# Designing a minibinder against a Chloroflexota HEAT repeat protein

A phenylalanine stands out from the alanines, serine and leucines around it at a helical site on this target, a HEAT repeat domain-containing protein from Chloroflexota. The sequence shown may be just one domain of that protein. The binder is an 80-residue minibinder that meets the site mainly with a helix and a strand. All structures and binding outcomes here come from computation, and none has been measured.

Target sequence: MRDPLEIWLQRLRDPDSATRRQAIRQIELIGDTRALGALASLFALDPDLEIRKLAQSVGKAIYQAAERRRANERLAAPPSDPRLKRS

Starting binder: QFLSFEREVRLRAGDENVTLRGVVEREDGELYLNFKYRTKNSELLVRLPVDPATDEPSLERIFRAVVEFFADFLDPDDLQ

This is the structural model for those sequences.
């Protein structure tokens, strides 16, 4: 079964800008940082200004959400601490 | 026959230093502009396929666009 992200990443290369826009929106919903390279490519290379702006906005949202998750994992993870359960 | 291209930018956002480095690399007859976006707490690797016919001014423009793409991640969205 294909990863849904791969389907939308492929559609980022569609010649139709409405299809590329739909793909960016679906990538936003998935929220996976694997998409950041493709979104950067759209921002750098896509001829449609609205596609470039959307790619940047979505890329920022995905990146910042991932950074929050990483920061929370660091704060919540002293696994070598003997007080694993506190009870 | 291919371009040798390497650029690096360091950005400062508040207390954080961010490094973005882009290098053109050939892999299996294909060309890529590979980016490393690095903060003190994380590292993101990004790989962009590049047309082998792309010239150096175009690579420079692409690199600057990618820098702008990632630099936006550092700006707080606040005045609206």
């Amino acid at each position: 079964m294909r990863d849904p992200l791969e389907i939308w990443l492929q559609r980022l290369r569609d010649p139709d800008s409405a299809t590329r826009r739909q793909a960016i929106r679906q990538i936003e919903l998935i929220g996976d940082t694997r998409a950041l390279g493709a979104l950067a490519s759209l921002f750098a290379l896509d001829p449609d200004l609205e596609i470039r702006k959307l790619a940047q906005s979505v890329g920022k949202a995905i990146y910042q959400a991932a950074e929050r998750r990483r920061a929370n994992e660091r704060l919540a993870a002293p696994p070598s601490d003997p007080r694993l359960k506190r009870s | 026959q291919f371009l040798s291209f390497e650029r690096e930018v360091r950005l400062r956002a508040g207390d954080e230093n961010v490094t973005l480095r882009g290098v053109v690399e050939r892999e299996d007859g294909e060309l890529y502009l590979n980016f490393k976006y690095r903060t003190k707490n994380s590292e993101l690797l990004v790989r962009l396929p590049v047309d082998p016919a792309t010239d150096e001014p175009s690579l420079e423009r692409i690199f600057r666009a990618v820098v702008e793409f990632f630099a936006d991640f550092l700006d707080p969205d606040d005045l609206q």

Each variant applies swaps to the incumbent, the best binder so far, and is compared with it. Swaps are always in the binder.

## 1. Tyr37Phe and Asn41Tyr

Tyr37Phe with Asn41Tyr is predicted to be harmless, and the incumbent stays. On the binder's third strand, Phe37 lies against target Tyr63 as the tyrosine does, suggesting that the hydroxyl is dispensable. Loop position 41 trades a hydrogen bond with target Arg74 for packing against it.

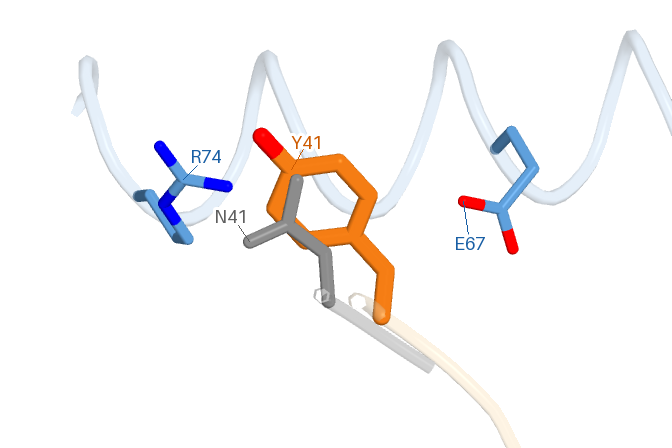
Asn41Tyr with target Glu67 and Arg74, showing the old side chain in gray, the new one in orange and target residues in blue. Here and below, any dashes link polar atoms that lie close in one sampled model; some don't hold up in repeat predictions, and the text doesn't count them.

## 2. Asn41Ser and Leu48Asn

With Asn41Ser and Leu48Asn, predicted binding is weaker. Ser41 loses the bond to target Arg74. On the fourth strand, Asn48 hydrogen-bonds to target Ser41, which the leucine packs against, and touches target Leu45. The binder shifts and loses contacts with target Tyr63, Glu67 and Gln56. An amide may be a poor substitute for nonpolar packing here.

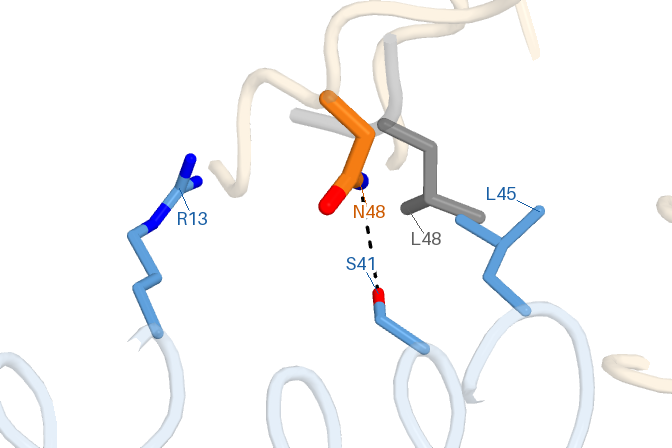
Leu48Asn with target Arg13, Ser41 and Leu45, the old binder overlaid on the new pose.

## 3. Ser42Asp and Leu48Met

Ser42Asp and Leu48Met leave predicted binding about the same, so neither is kept. Loop position 42 exchanges a hydrogen bond to target Glu67 for a salt bridge to target Arg70. Methionine, nonpolar like leucine, preserves the packing on target Ser41.

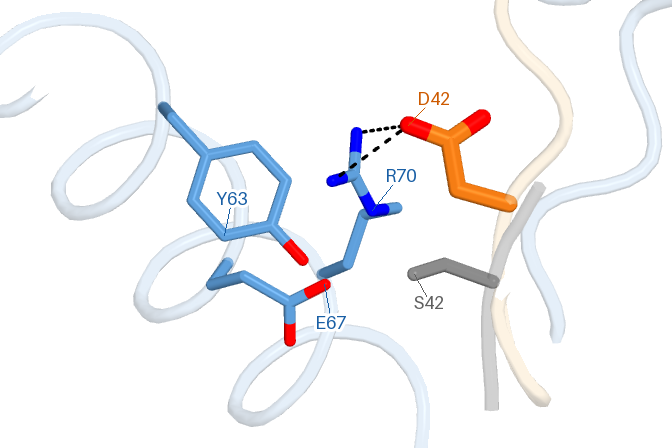
Ser42Asp with target Tyr63, Glu67 and Arg70.

## 4. Phe69Trp and Phe70Trp

After Phe69Trp and Phe70Trp, the modelled interface deteriorates sharply, and the binder cannot be placed reliably. In the incumbent's first helix, Phe69 nestles among target Leu39, Ala40, Phe43 and Gln56, while Phe70 only grazes target Ala40. Adjacent tryptophans may be too bulky for this space.

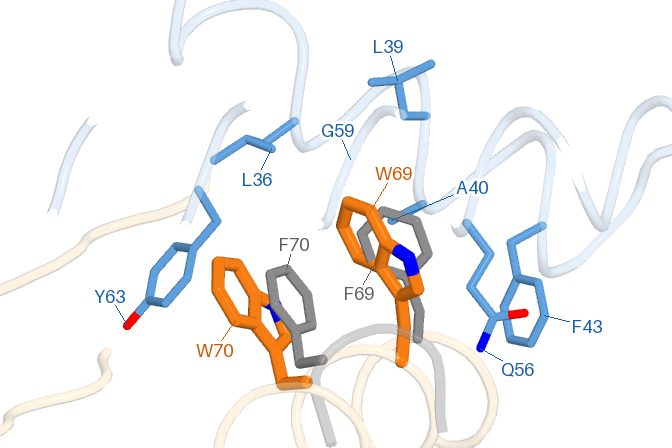
Phe69Trp and Phe70Trp with target residues including Leu39, Ala40, Phe43 and Gln56.

## 5. Asn41Asp and Phe73Leu

The pairing of Asn41Asp and Phe73Leu is predicted to be harmless but is not adopted. Asp41 only brushes target Arg74. On the helix, Leu73 keeps the phenylalanine's packing on target Gly59 and Tyr63, but loses target Lys60 and a backbone hydrogen bond to target Gln64. Binder Leu74 now meets target Tyr63, and binder Asp72 forms a salt bridge with target Lys60, perhaps compensating.

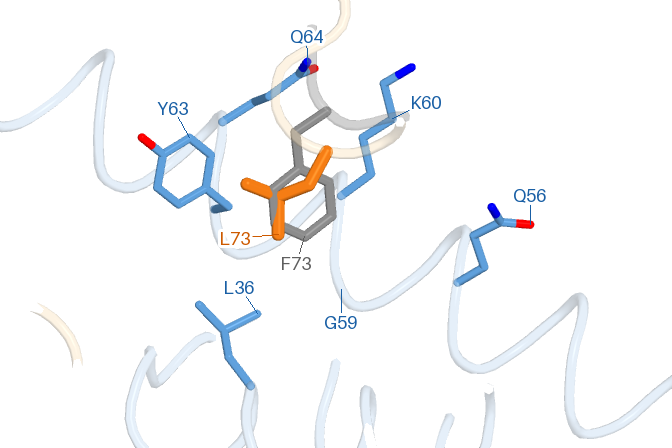
Phe73Leu with target Gly59, Lys60, Tyr63 and Gln64.

## 6. Glu68Lys and Phe69Ile

Glu68Lys plus Phe69Ile is predicted to be very harmful, with no dependable pose. In the incumbent, helix residue Glu68 rests on target Phe43 and makes a backbone hydrogen bond with target Gln56. Reversing its charge, removing the neighboring ring, or both could be responsible.

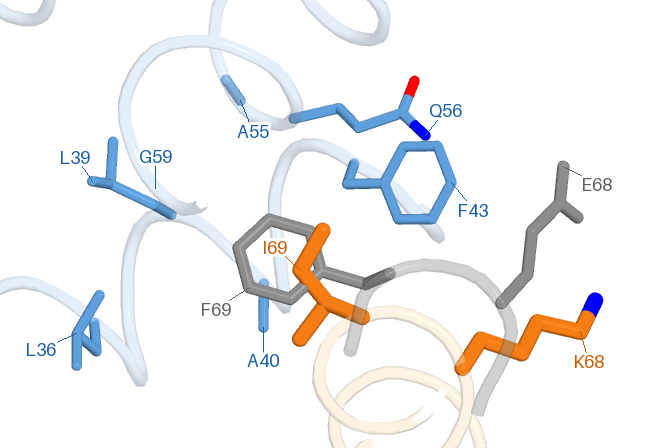
Glu68Lys and Phe69Ile with target residues including Ala40, Phe43 and Gln56.

## 7. Phe69His and Phe73Met

Phe69His and Phe73Met make predicted binding far weaker. The model finds no convincing placement, so new contacts cannot be read. Histidine is smaller and more polar than phenylalanine and may suit target Leu39, Ala40 and Phe43 poorly, though the ring facing target Tyr63 is removed at the same time.

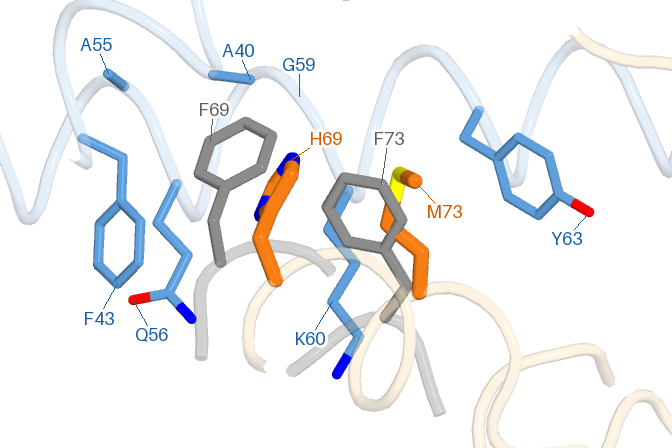
Phe69His and Phe73Met with target residues including Ala40, Phe43, Gln56 and Tyr63.

## 8. Ala65Val and Phe73Met

With Ala65Val and Phe73Met, the modelled interface holds level and the incumbent remains. Helix residue Val65 covers target Phe43 and Ala44, as alanine does. Met73 keeps target Tyr63 and reaches target Leu36, leaving target Gly59, Lys60 and Gln64. Since methionine is tolerated here, His69 looks the likelier cause of the loss in variant 7.

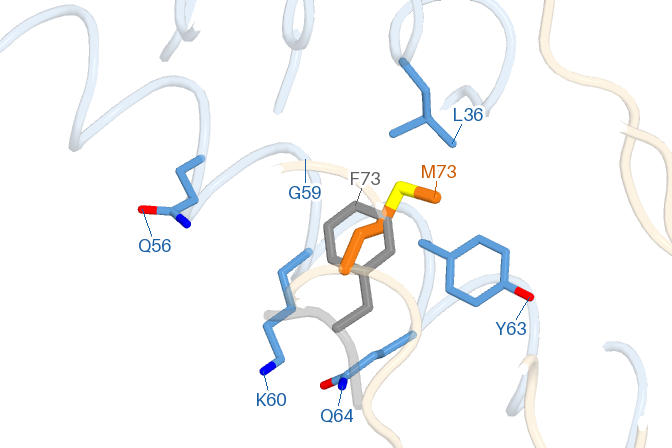
Phe73Met with target Leu36, Gly59, Lys60, Tyr63 and Gln64.

## 9. Ala65Tyr and Phe73Trp

Predicted binding is much weaker with Ala65Tyr and Phe73Trp. Tyr65 retains target Phe43 and Ala44 and extends to target Arg52. Trp73 stays on target Lys60 and Tyr63 but loses target Gly59 and Gln64. These changes hardly explain so large a drop, though the bigger rings may be difficult to accommodate.

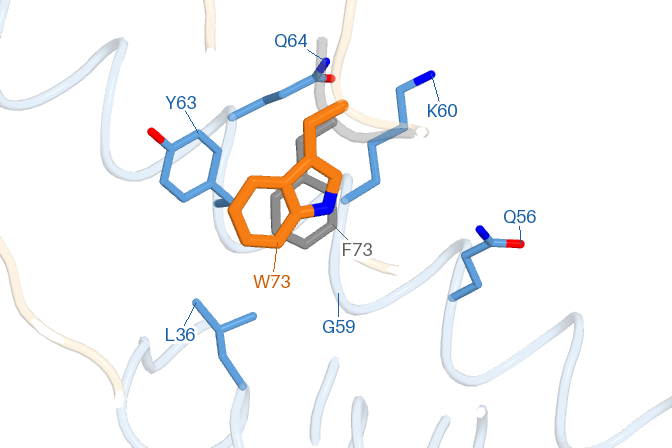
Phe73Trp with target Gly59, Lys60, Tyr63 and Gln64.

## 10. Leu48Ala and Phe69Trp

Leu48Ala combined with Phe69Trp is predicted to be strongly harmful. Ala48 scarcely reaches target Gly37 and Ser41. Trp69 keeps the phenylalanine's partners and adds target Gly59, but the binder moves, and its Tyr37 and Glu68 lose their target contacts. Less bulk on the strand and more on the helix may upset how the binder sits.

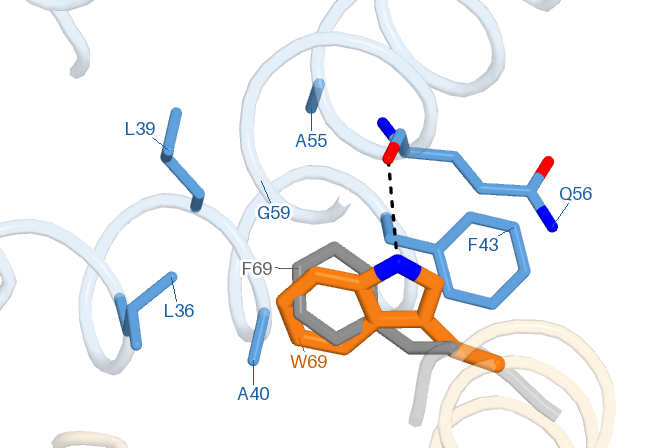
Phe69Trp with target Leu39, Ala40, Phe43, Gln56 and Gly59.

## 11. Asn41Gln and Glu68Leu

The modelled interface deteriorates with Asn41Gln and Glu68Leu. Gln41 gives up target Arg74 and just skims target Arg70. Leu68 keeps the glutamate's contacts with target Phe43 and Gln56, but binder residues 72 and 73 lose their backbone hydrogen bonds to target Lys60 and Gln64. The helix may sit less well, although neither swap can be singled out.

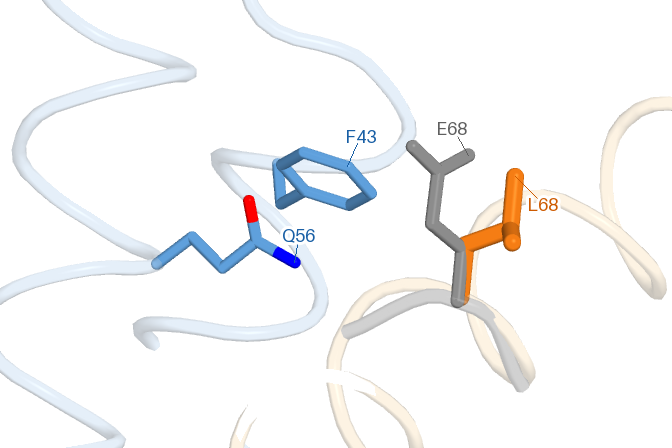
Glu68Leu with target Phe43 and Gln56.

## 12. Asn41Met and Phe69Leu

Asn41Met and Phe69Leu give weaker predicted binding. Met41 cannot keep the hydrogen bond to target Arg74, a loss tolerated earlier. Leu69 still meets target Ala40, Phe43 and Gln56 but falls short of target Leu39, and the pose moves. Leucine probably fills this space less completely than a flat ring.

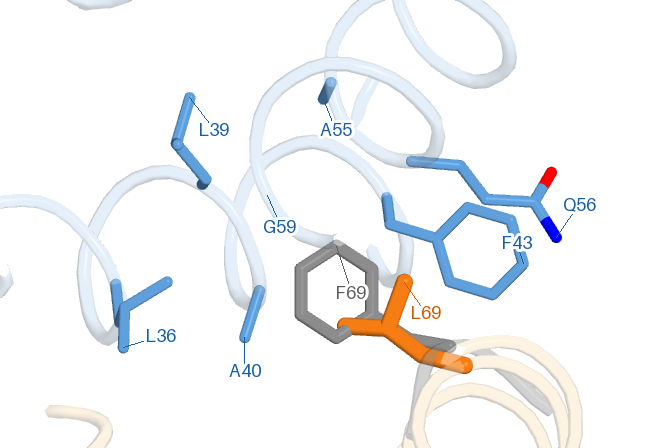
Phe69Leu with target Leu39, Ala40, Phe43 and Gln56.

## 13. Asp55Thr and Phe73Met

With Asp55Thr and Phe73Met, the modelled interface improves, and this variant becomes the incumbent. Loop position 55 has no lasting target contact before or after. Met73 again spans target Leu36 and Tyr63, a good match for a flexible nonpolar chain. Binder Leu74 gains target Tyr63 and binder Asp72 pairs with target Lys60, while binder Tyr37, Ser42 and Glu68 lose contacts.

Much the same rearrangement brings no predicted gain in variant 8. Either Thr55 helps indirectly or Val65 masks a benefit there.

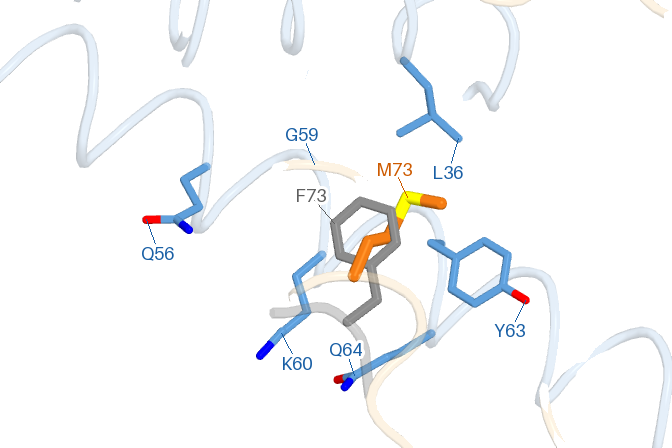
Phe73Met with target Leu36, Gly59, Lys60, Tyr63 and Gln64.

## 14. Leu48Met and Ala65Ile

Leu48Met with Ala65Ile is predicted to be harmful. Met48 keeps target Ser41 and Leu45, and Ile65 keeps target Phe43 and Ala44, so the contacts offer no explanation. The tolerance of Met48 in variant 3 points tentatively to the isoleucine.

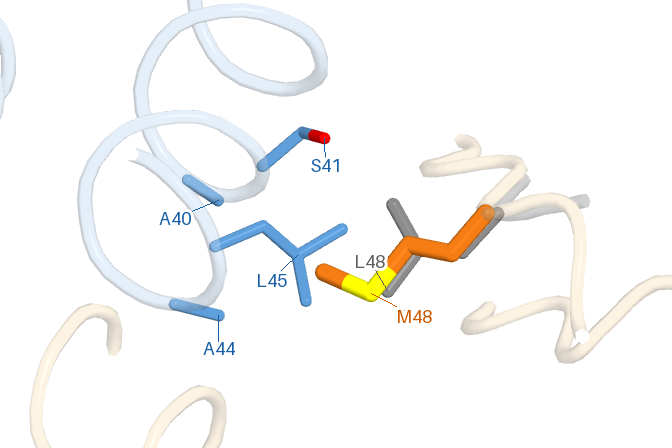
Leu48Met with target Ala40, Ser41, Ala44 and Leu45.

## 15. Leu45Asn and Phe69Tyr

Under Leu45Asn and Phe69Tyr, predicted binding weakens. Strand position 45 loses its faint contact with target Gly37. Tyr69 preserves the ring's packing and hydrogen-bonds to the backbone of target Leu36, but binder Phe70 comes off target Ala40. The hydroxyl may nudge the helix, or asparagine may unsettle the strand.

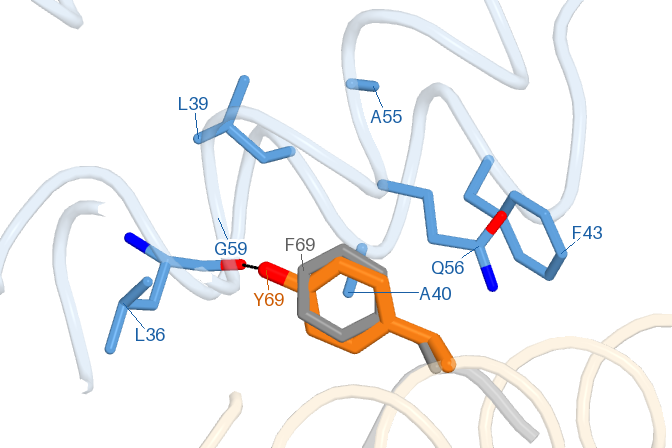
Phe69Tyr with target Leu36, Leu39, Ala40, Phe43 and Gln56.

## 16. Glu68Asp and Phe70Trp

Glu68Asp and Phe70Trp cause the modelled interface to deteriorate badly. Asp68 still touches target Phe43, but Trp70 loses the phenylalanine's packing on target Ala40. The tryptophan may not fit, and aspartate generally favors helices less than glutamate does.

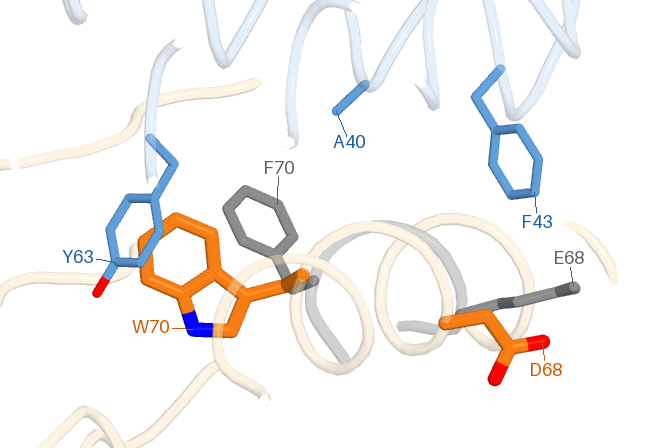
Glu68Asp and Phe70Trp with target Ala40, Phe43 and Tyr63.

## 17. Phe69Ile and Asp78Gln

Predicted binding is far weaker after Phe69Ile and Asp78Gln, and no trustworthy pose emerges. In the incumbent, loop residue Asp78 only grazes target Lys60 and Gln64. Ile69 is shared with variant 6, which suggests that this branched side chain cannot replace the ring against target Leu39, Ala40 and Phe43.

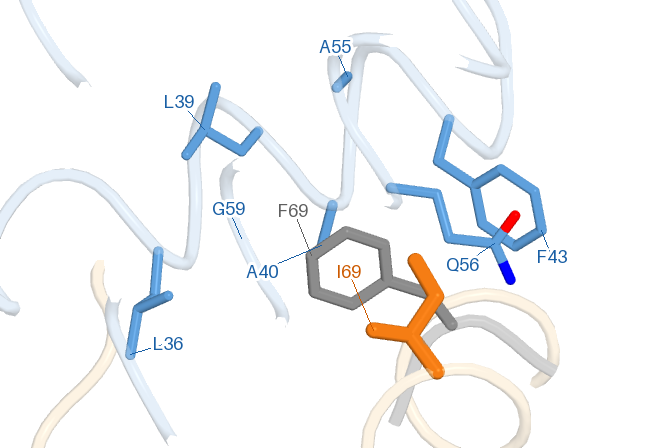
Phe69Ile with target residues including Leu39, Ala40, Phe43 and Gln56.

## 18. Phe35Val and Asp72Asn

Phe35Val together with Asp72Asn is predicted to be helpful, and both pass into a new incumbent. Position 35, on the third strand, makes no stable target contact in either form. On the helix, Asn72 keeps the packing on target Gln56 and the backbone hydrogen bond to target Lys60, but loses the hydrogen bond to the former and the salt bridge to the latter. Binder Val46 gains target Ala40. The salt bridge appears dispensable, and a smaller residue at 35 may let the strands settle differently.

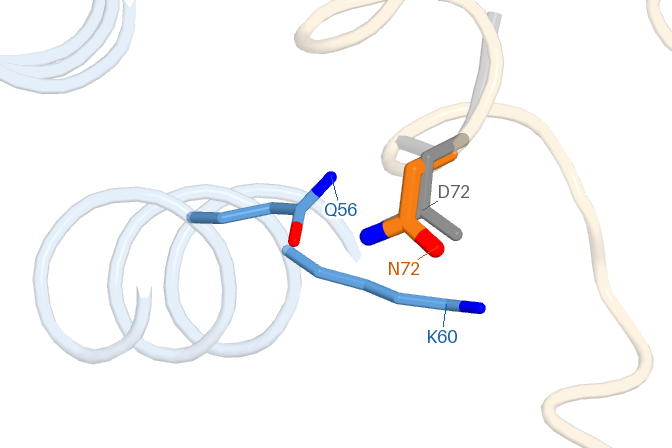
Asp72Asn with target Gln56 and Lys60.

## 19. Arg47His and Ala65Arg

Arg47His and Ala65Arg are predicted to be harmless, and the incumbent stands. Strand position 47 goes from no steady contact to brushing target Ser41. Arg65 keeps target Phe43 and Ala44 and hydrogen-bonds to the Ala44 backbone, a gain perhaps offset by the like charge of nearby target Arg52.

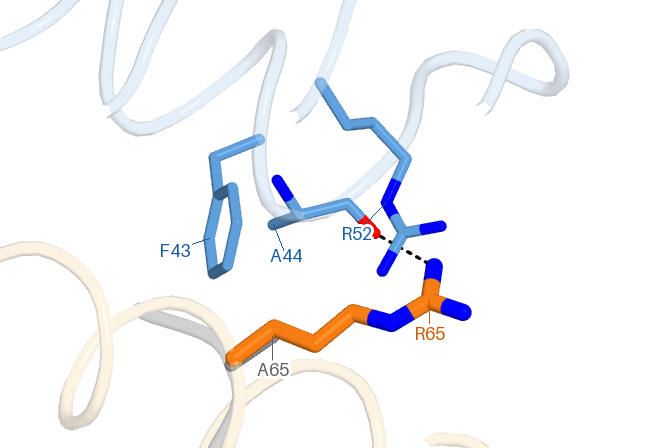
Ala65Arg with target Phe43, Ala44 and Arg52.

## The final design and what the target wants

Variant 18 is the best overall, carrying Phe35Val, Asp55Thr, Asp72Asn and Phe73Met. Its predicted binding is far stronger than that of the starting binder, and its interface is modelled with confidence.

Final binder: QFLSFEREVRLRAGDENVTLRGVVEREDGELYLNVKYRTKNSELLVRLPVDPATTEPSLERIFRAVVEFFANMLDPDDLQ

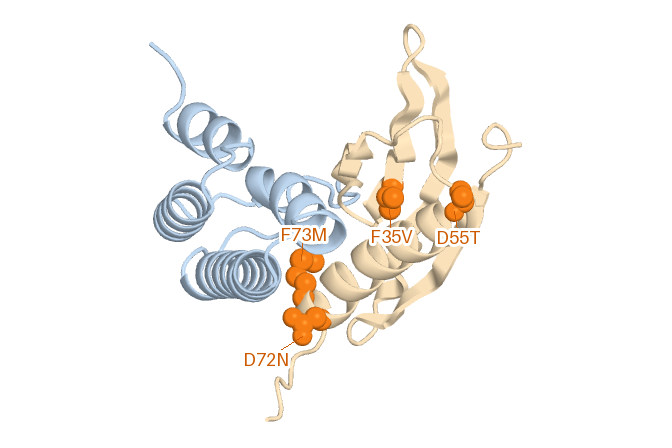
The final complex, with the target pale blue, the binder pale orange and side chains that differ from the start as orange spheres.

The predictions favor a largely nonpolar face, though paired swaps make each position's share an inference. The clearest preference is for binder Phe69, set among target Leu39, Ala40, Phe43 and Gln56. Every variant replacing it fares worse, whether with a larger, smaller or more polar residue. Beside it, the predictions favor keeping binder Glu68 on target Phe43 and binder Phe70 on target Ala40.

Binder position 73 accepts phenylalanine, leucine or methionine, and the final Met73 joins binder Leu74 against target Tyr63. Binder Asn72 and Asp75 make backbone hydrogen bonds with target Lys60, with no salt bridge needed at 72. Alanine suffices at binder position 65, where valine and arginine are tolerated but isoleucine and tyrosine accompany losses.

Along the strand, nonpolar binder residues Leu44, Val46 and Leu48 cover target Leu36, Ala40, Ser41 and Leu45, and helix residue Ile62 also meets target Leu45. The loop bonds from binder positions 41 and 42 appear optional. The predictions argue against tryptophan at binder positions 69, 70 and 73, against a small or polar residue at 48, and against giving up Phe69 for an extra contact.